The target was a DUF503 domain-containing protein from Phycisphaerae.

Target sequence: MLIGILQFDIHIHDSRSLKDKRRVILALKDRLHREHQAAVAEIAHQDTLNLARLGLAIVGSDGKHVGQTLDRLVEKIRTTVAGEAELGEVTRKVAHIESMRNVSESKDDADTATLADEMAARARELLGD

Starting minibinder sequence: NRIEDLVERTADLIEEAEEGGKEGAEEGAEGAEEAEEEFEELKEEGENDVYLIIAEALIMKLKNLIRRLLQ

Modelled complex:
């Protein structure tokens, strides 16, 4: 069983209140939930009006299919928020459920940023050719 | 650790439902209700974050699978 994970930033134009920010985030979350069965939540910058960092997860059985679905989700996010926000930094990972448990058990600093750091390190390895 | 246990247990329920057909789905439906209750408790405790998002994705997958199998 595989989990596809996205961490992404959105830069919300002309947000004057947390209510405006939440409206943009909720509309995006509802759409991704309905159309792709993706779980979405805000994970950082909760008190910043013009920036949100969101996490997303999907479940699948095939790594190629999960990866392709993540690619489609990135484009869906970009187009869904267009006009109100801009998609910023995107980090993605596909992992086995068993692998995530083993990584979590072996670390002393059970830091939620650990998965984001691993995803960033993986991306650097692929690009550092 | 409660959130990691929820993730693993929900993943096991998905696999059991996929293998067990209608009978597995009926058993999985009870497990799905228990998993959703535990998820809501952990969410209200206010921690995080990536594991909660993963747990929610698994619960959504399980509920959708059960619905299809029991149609």

Every structure and binding outcome here was computed, and none was measured.

## Variant 1: I14W

After I14W, the binder was predicted to bind far more loosely than the starting design, our template. In the binder's first helix, I14 had rested against the target's M1. With tryptophan there, no reliable complex was predicted, perhaps because the large ring would not fit where isoleucine had. We kept the template.

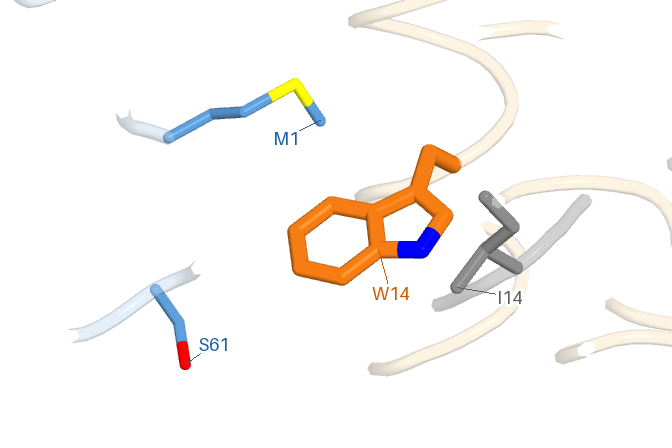
I14W beside target M1 and S61, with the old side chain in gray, the new one in orange and target residues in blue. The close-ups each come from a single predicted structure, whose polar contacts are dashed; the text counts only contacts that most of the models share.

## Variant 2: D49N+L58Y

With D49N+L58Y, predicted affinity decreased relative to the template. Binder loop residue 49, previously without a steady partner, gained a hydrogen bond to the backbone of target E42. In the third helix, L58 had met target I3 and V59, whereas tyrosine met M1, V59 and I97. The binder shifted, gaining contacts with target I58 and Q37 while its A11 left M1. Tyrosine's bulk may have forced that move, though the swaps were not separated.

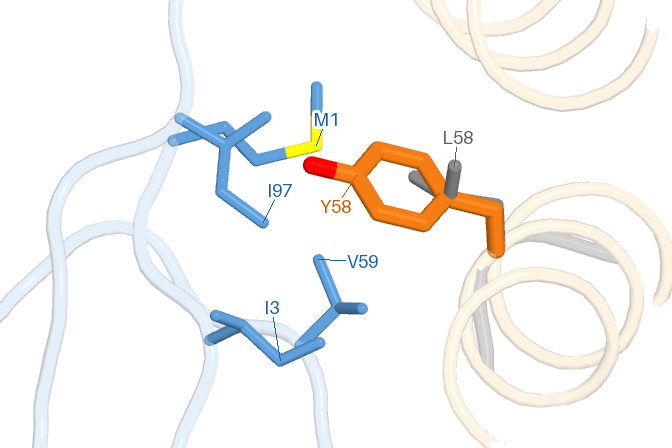
L58Y with target M1, I3, V59 and I97, the old binder laid onto the new pose.

## Variant 3: A57W

For A57W, the predicted strength of binding shrank sharply. The binder's A57, in the third helix, had sat against a target strand residue that happens also to be A57. Two alanines in contact suggest a very close approach, with little room for tryptophan, and the variant had no convincing docked position.

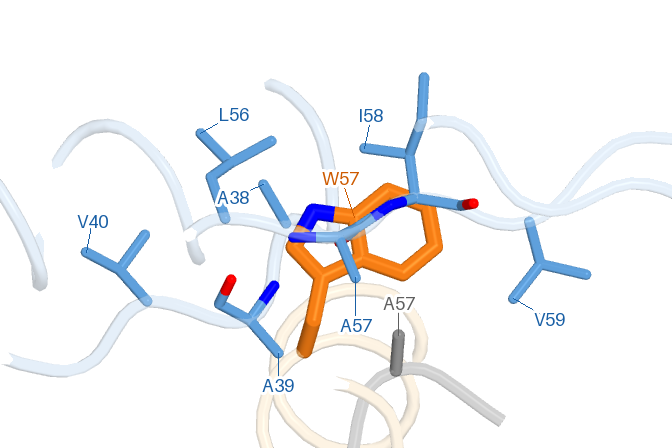
A57W laid onto the earlier pose, near target A39, A57 and V59.

## Variant 4: A11R+M60T

The pair A11R+M60T was predicted to underperform the template by a wide margin. Binder A11 had touched target M1, while M60 had stretched from the third helix across target H33, Q37, A38 and A39. Arginine added bulk and charge, and threonine shortened the reach. Either could explain why the binder could no longer be placed reliably.

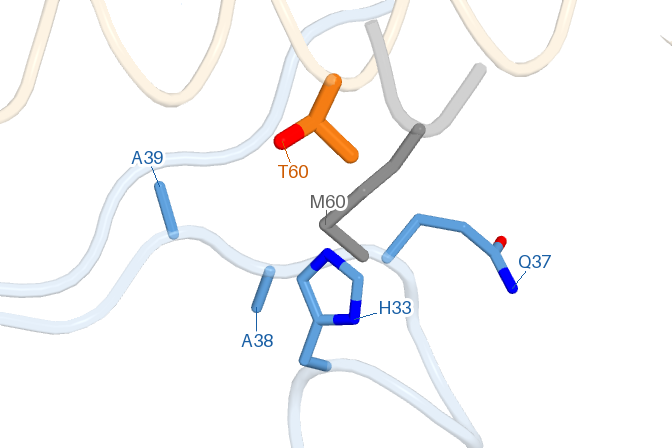
M60T beside target H33, Q37, A38 and A39.

## Variant 5: E15Q+L58A

After E15Q+L58A, the binder was expected to hold on much more loosely. Its E15, in the first helix, had only grazed target M1, and glutamine had no steady partner. Trimming L58 to alanine lost target I3 and left just a faint touch on V59. The binder shifted, picking up target I58 and Q37. Lost hydrophobic packing at 58 seemed the likelier cause, although that swap was not tried alone.

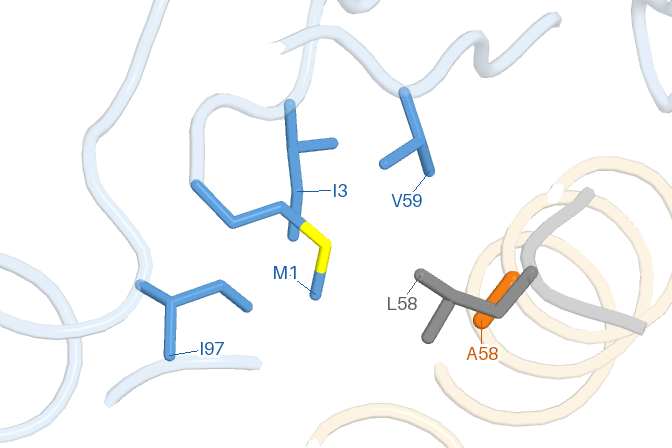
L58A among target M1, I3, V59 and I97.

## Variant 6: E8F

With E8F, predicted affinity increased relative to the template. The glutamate, in the binder's first helix, had formed a salt bridge with target R101. Phenylalanine gave up that pairing but still lay against R101 and added I97 and M100, while binder V50 gained target A123. Covering the nonpolar surface around I97 and M100 was apparently worth more than the salt bridge. This variant became the template.

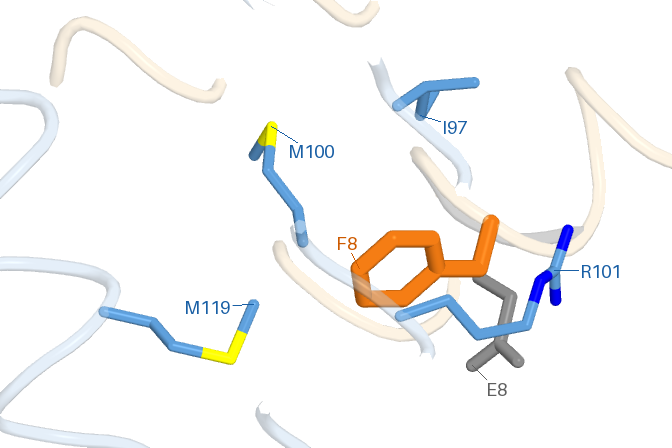
E8F with target I97, M100 and R101, the old binder laid onto the new pose.

## Variant 7: M60E+N64Q

For M60E+N64Q, modelled binding weakened greatly. Glutamine at binder position 64, further along the third helix, kept asparagine's hydrogen bond to target Q37. Glutamate at 60, however, merely brushed target H33, where methionine had covered H33 and Q37 through A39. That pointed to a need for a nonpolar side chain at 60, without clearing N64Q.

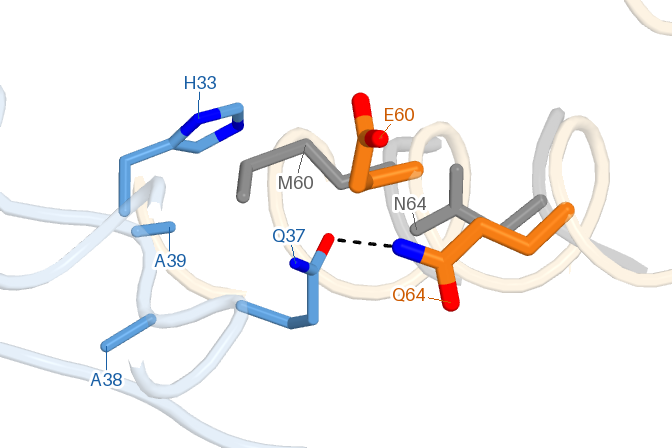
M60E+N64Q facing target H33, Q37, A38 and A39.

## Variant 8: I53S

The I53S swap fell far short of the template in the prediction. From the binder's third helix, I53 had lain across target A39, A41, G55, L56 and A57. Alanine and glycine leave space on a sheet that a larger hydrophobic partner can fill. Small, polar serine presumably left it empty, and no dependable complex emerged.

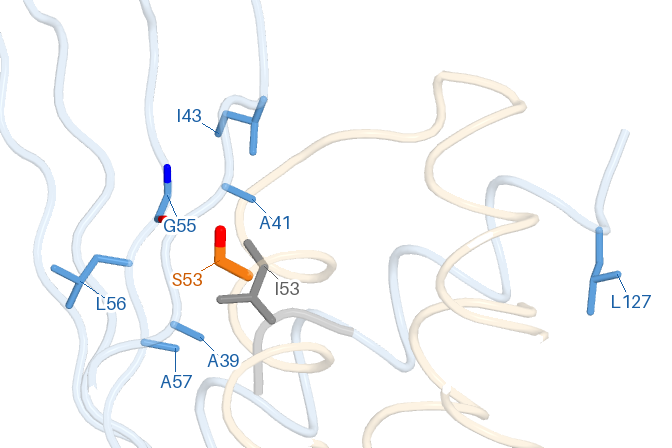
I53S over target A39, A41, G55, L56 and A57.

## Variant 9: F8I+A57G

After F8I+A57G, predicted binding was far looser, and the binder's placement became uncertain. Isoleucine replaced the ring that had covered target I97, M100 and R101. Glycine removed the methyl group facing target A57, and it also tends to destabilize helices. Either swap could have contributed.

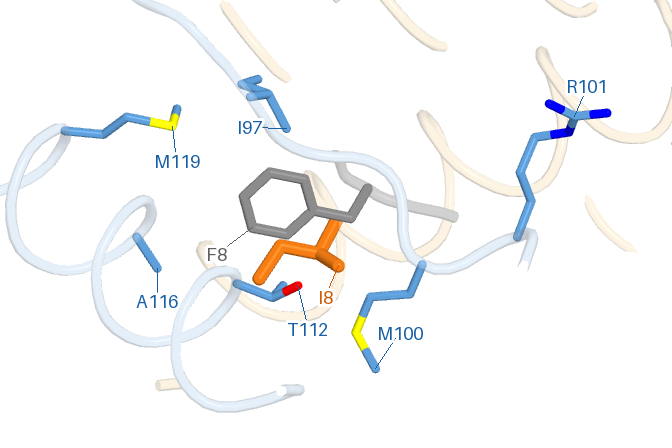
F8I near target I97, M100 and R101.

## Variant 10: L58R

With L58R, computed affinity dropped steeply relative to the template. Binder L58 had nestled among target I3, V59 and I97, all hydrophobic. Arginine would probably have had to bury its charge there without a partner, and the prediction offered no trustworthy arrangement.

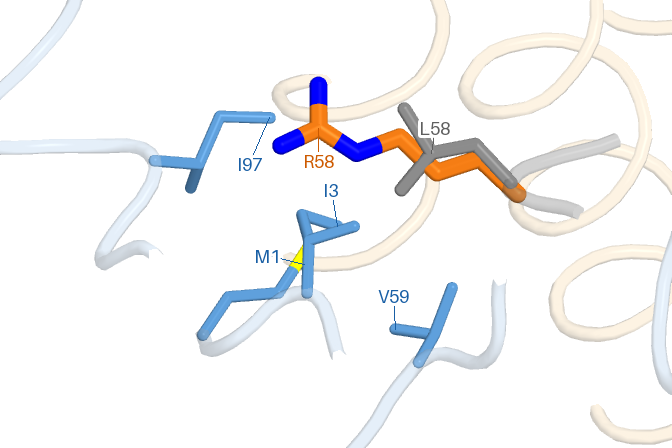
L58R laid onto the earlier pose, among target M1, I3, V59 and I97.

## Variant 11: K61L+N64Q

For K61L+N64Q, the expected strength of binding shrank severely, with no clear binding position. In the binder's third helix, K61 had leaned on target V59, presumably through its hydrocarbon stem, and N64 had hydrogen-bonded to target Q37. Leucine might seem to suit valine, and glutamine had kept that bond before, so the contacts did not explain this loss.

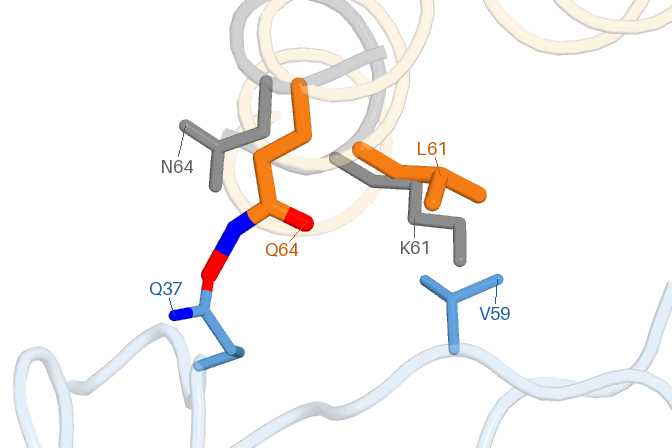
K61L+N64Q beside target Q37 and V59.

## Variant 12: E56Q

The E56Q swap roughly matched the template in predicted binding. At this third-helix position, glutamate and glutamine both rested on target A39. They are similar in shape, which suggested that the charge mattered little here. The template kept E56.

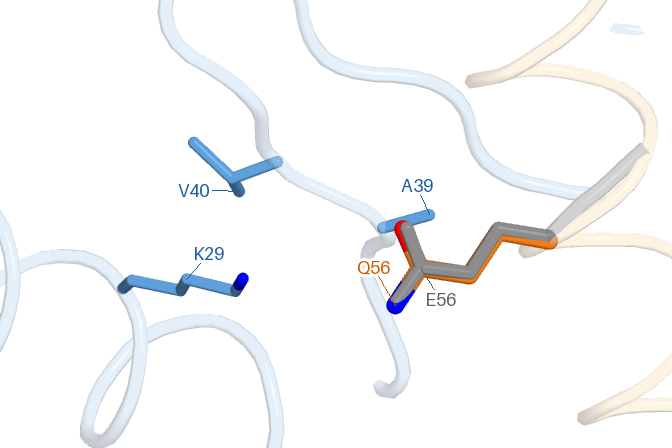
E56Q near target K29, A39 and V40.

## Variant 13: A11I+M60Q

After A11I+M60Q, the binder was expected to bind much more weakly and could not be docked with confidence. Isoleucine may have crowded the spot where binder A11 met target M1. Glutamine, though nearly methionine's length, put a polar tip where M60 had covered target H33 and Q37 through A39. Again, we could not divide the blame.

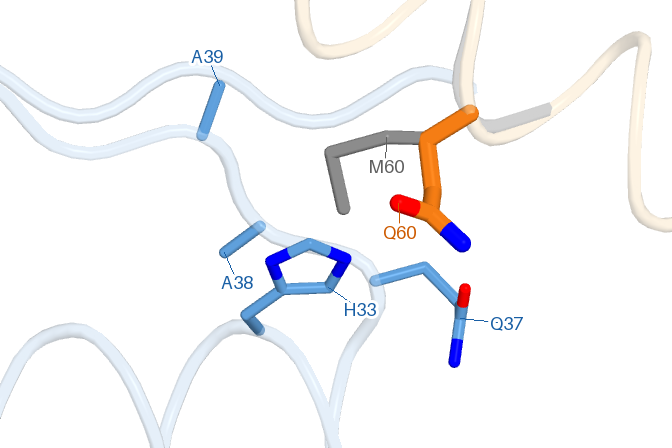
M60Q laid onto the earlier pose, beside target H33, Q37, A38 and A39.

## Variant 14: N48S

With N48S, predicted affinity stayed about level with the template. This binder loop residue had only skimmed target E42, I43 and Q46, and serine skimmed I43 alone. Binder V50 also lost target A123. Those contacts appeared to count for little, and we did not carry the swap forward.

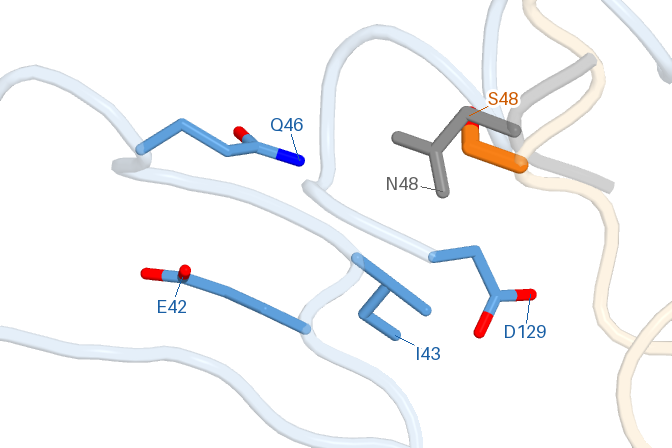
N48S near target E42, I43 and Q46.

## Variant 15: I53M

For I53M, the modelled strength of binding declined. Methionine reached the same target residues as the binder's isoleucine, A39, A41 and G55 through A57, so the contacts alone gave no reason. Possibly the stiffer, branched isoleucine fitted more snugly and lost less freedom on binding.

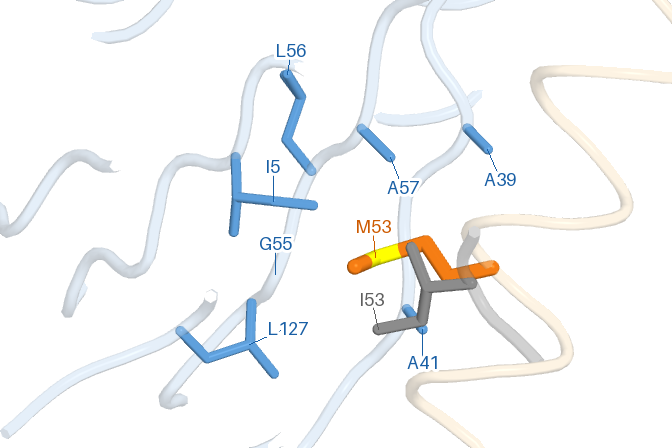
I53M over target A39, A41, G55, L56 and A57.

## Variant 16: F8E+L58I

The pair F8E+L58I was predicted to trail far behind the template. Returning binder position 8 to glutamate kept target R101 but surrendered I97 and M100. Isoleucine at 58, which branches closer to the backbone than leucine, kept target I3 and I97 but lost V59. Binder V50 lost target A123 too. The reversal undid an earlier gain, and the altered shape at 58 may have added to the cost.

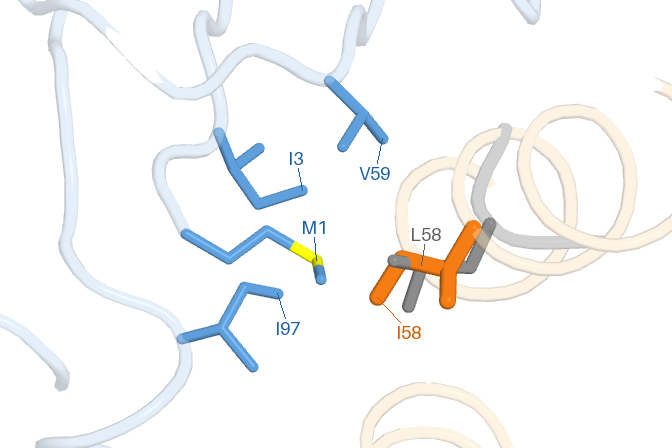
L58I among target M1, I3, V59 and I97.

## Variant 17: N1S+V50M

After N1S+V50M, the binder was predicted to bind more tightly than the template. Its first residue had no steady target contact in either form. In the third helix, V50 had touched target A123, R124 and L127, whereas the longer methionine reached I5, G55 and L56 on the strands, beside the patch under binder I53. Wider hydrophobic coverage of the sheet was a plausible reason, though V50M was not tested alone. Both swaps entered the template.

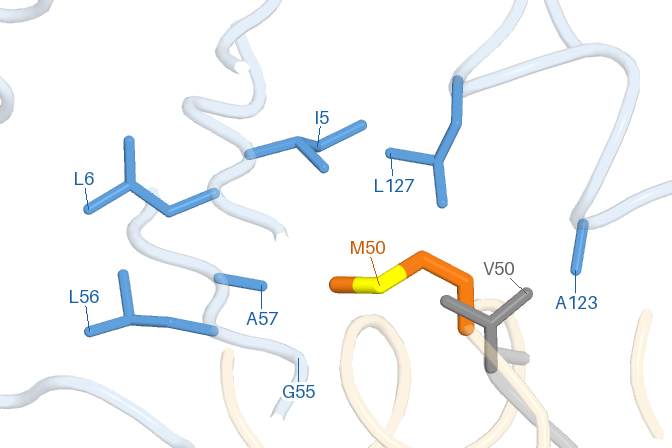
V50M with target I5, G55, L56, A123 and L127.

## What the predictions favored

The best design overall carried N1S+E8F+V50M. It had a confidently modelled interface and was predicted to bind far better than the start.

Final sequence: SRIEDLVFRTADLIEEAEEGGKEGAEEGAEGAEEAEEEFEELKEEGENDMYLIIAEALIMKLKNLIRRLLQ

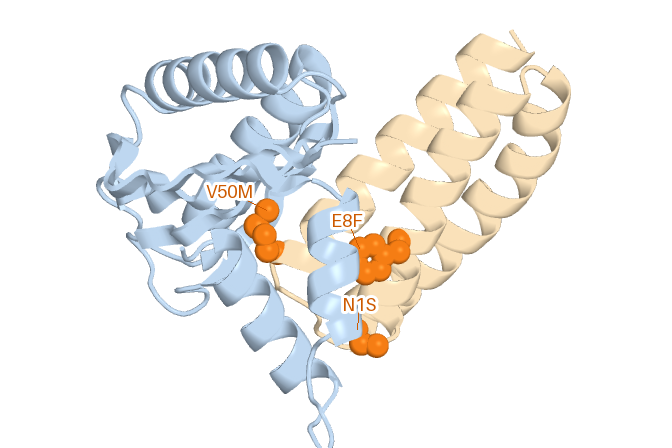
The whole final complex, with the target in pale blue, the binder in pale orange and the side chains from N1S+E8F+V50M as orange spheres.

So what did this target want? The predictions favored a helix laying well-fitted nonpolar side chains across its strands. On the binder, that meant isoleucine at 53, probably methionine at 50, a small alanine at 57, and leucine at 58 against target I3 and V59. They also favored keeping M60, K61 and N64, although those were only ever changed in paired swaps.

On the binder's first helix, they favored phenylalanine at 8 over target I97, M100 and R101, with A11 and I14 retained beside target M1. Binder positions 48 and 56 tolerated mild polar swaps.

The things to avoid, by these predictions, were bulky rings at 14 and 57, a small polar residue at 53, charge at 58, and probably polar residues at 60. Even methionine for isoleucine at 53 lowered predicted affinity, so a side chain seemed to need the right shape as well as hydrophobic character.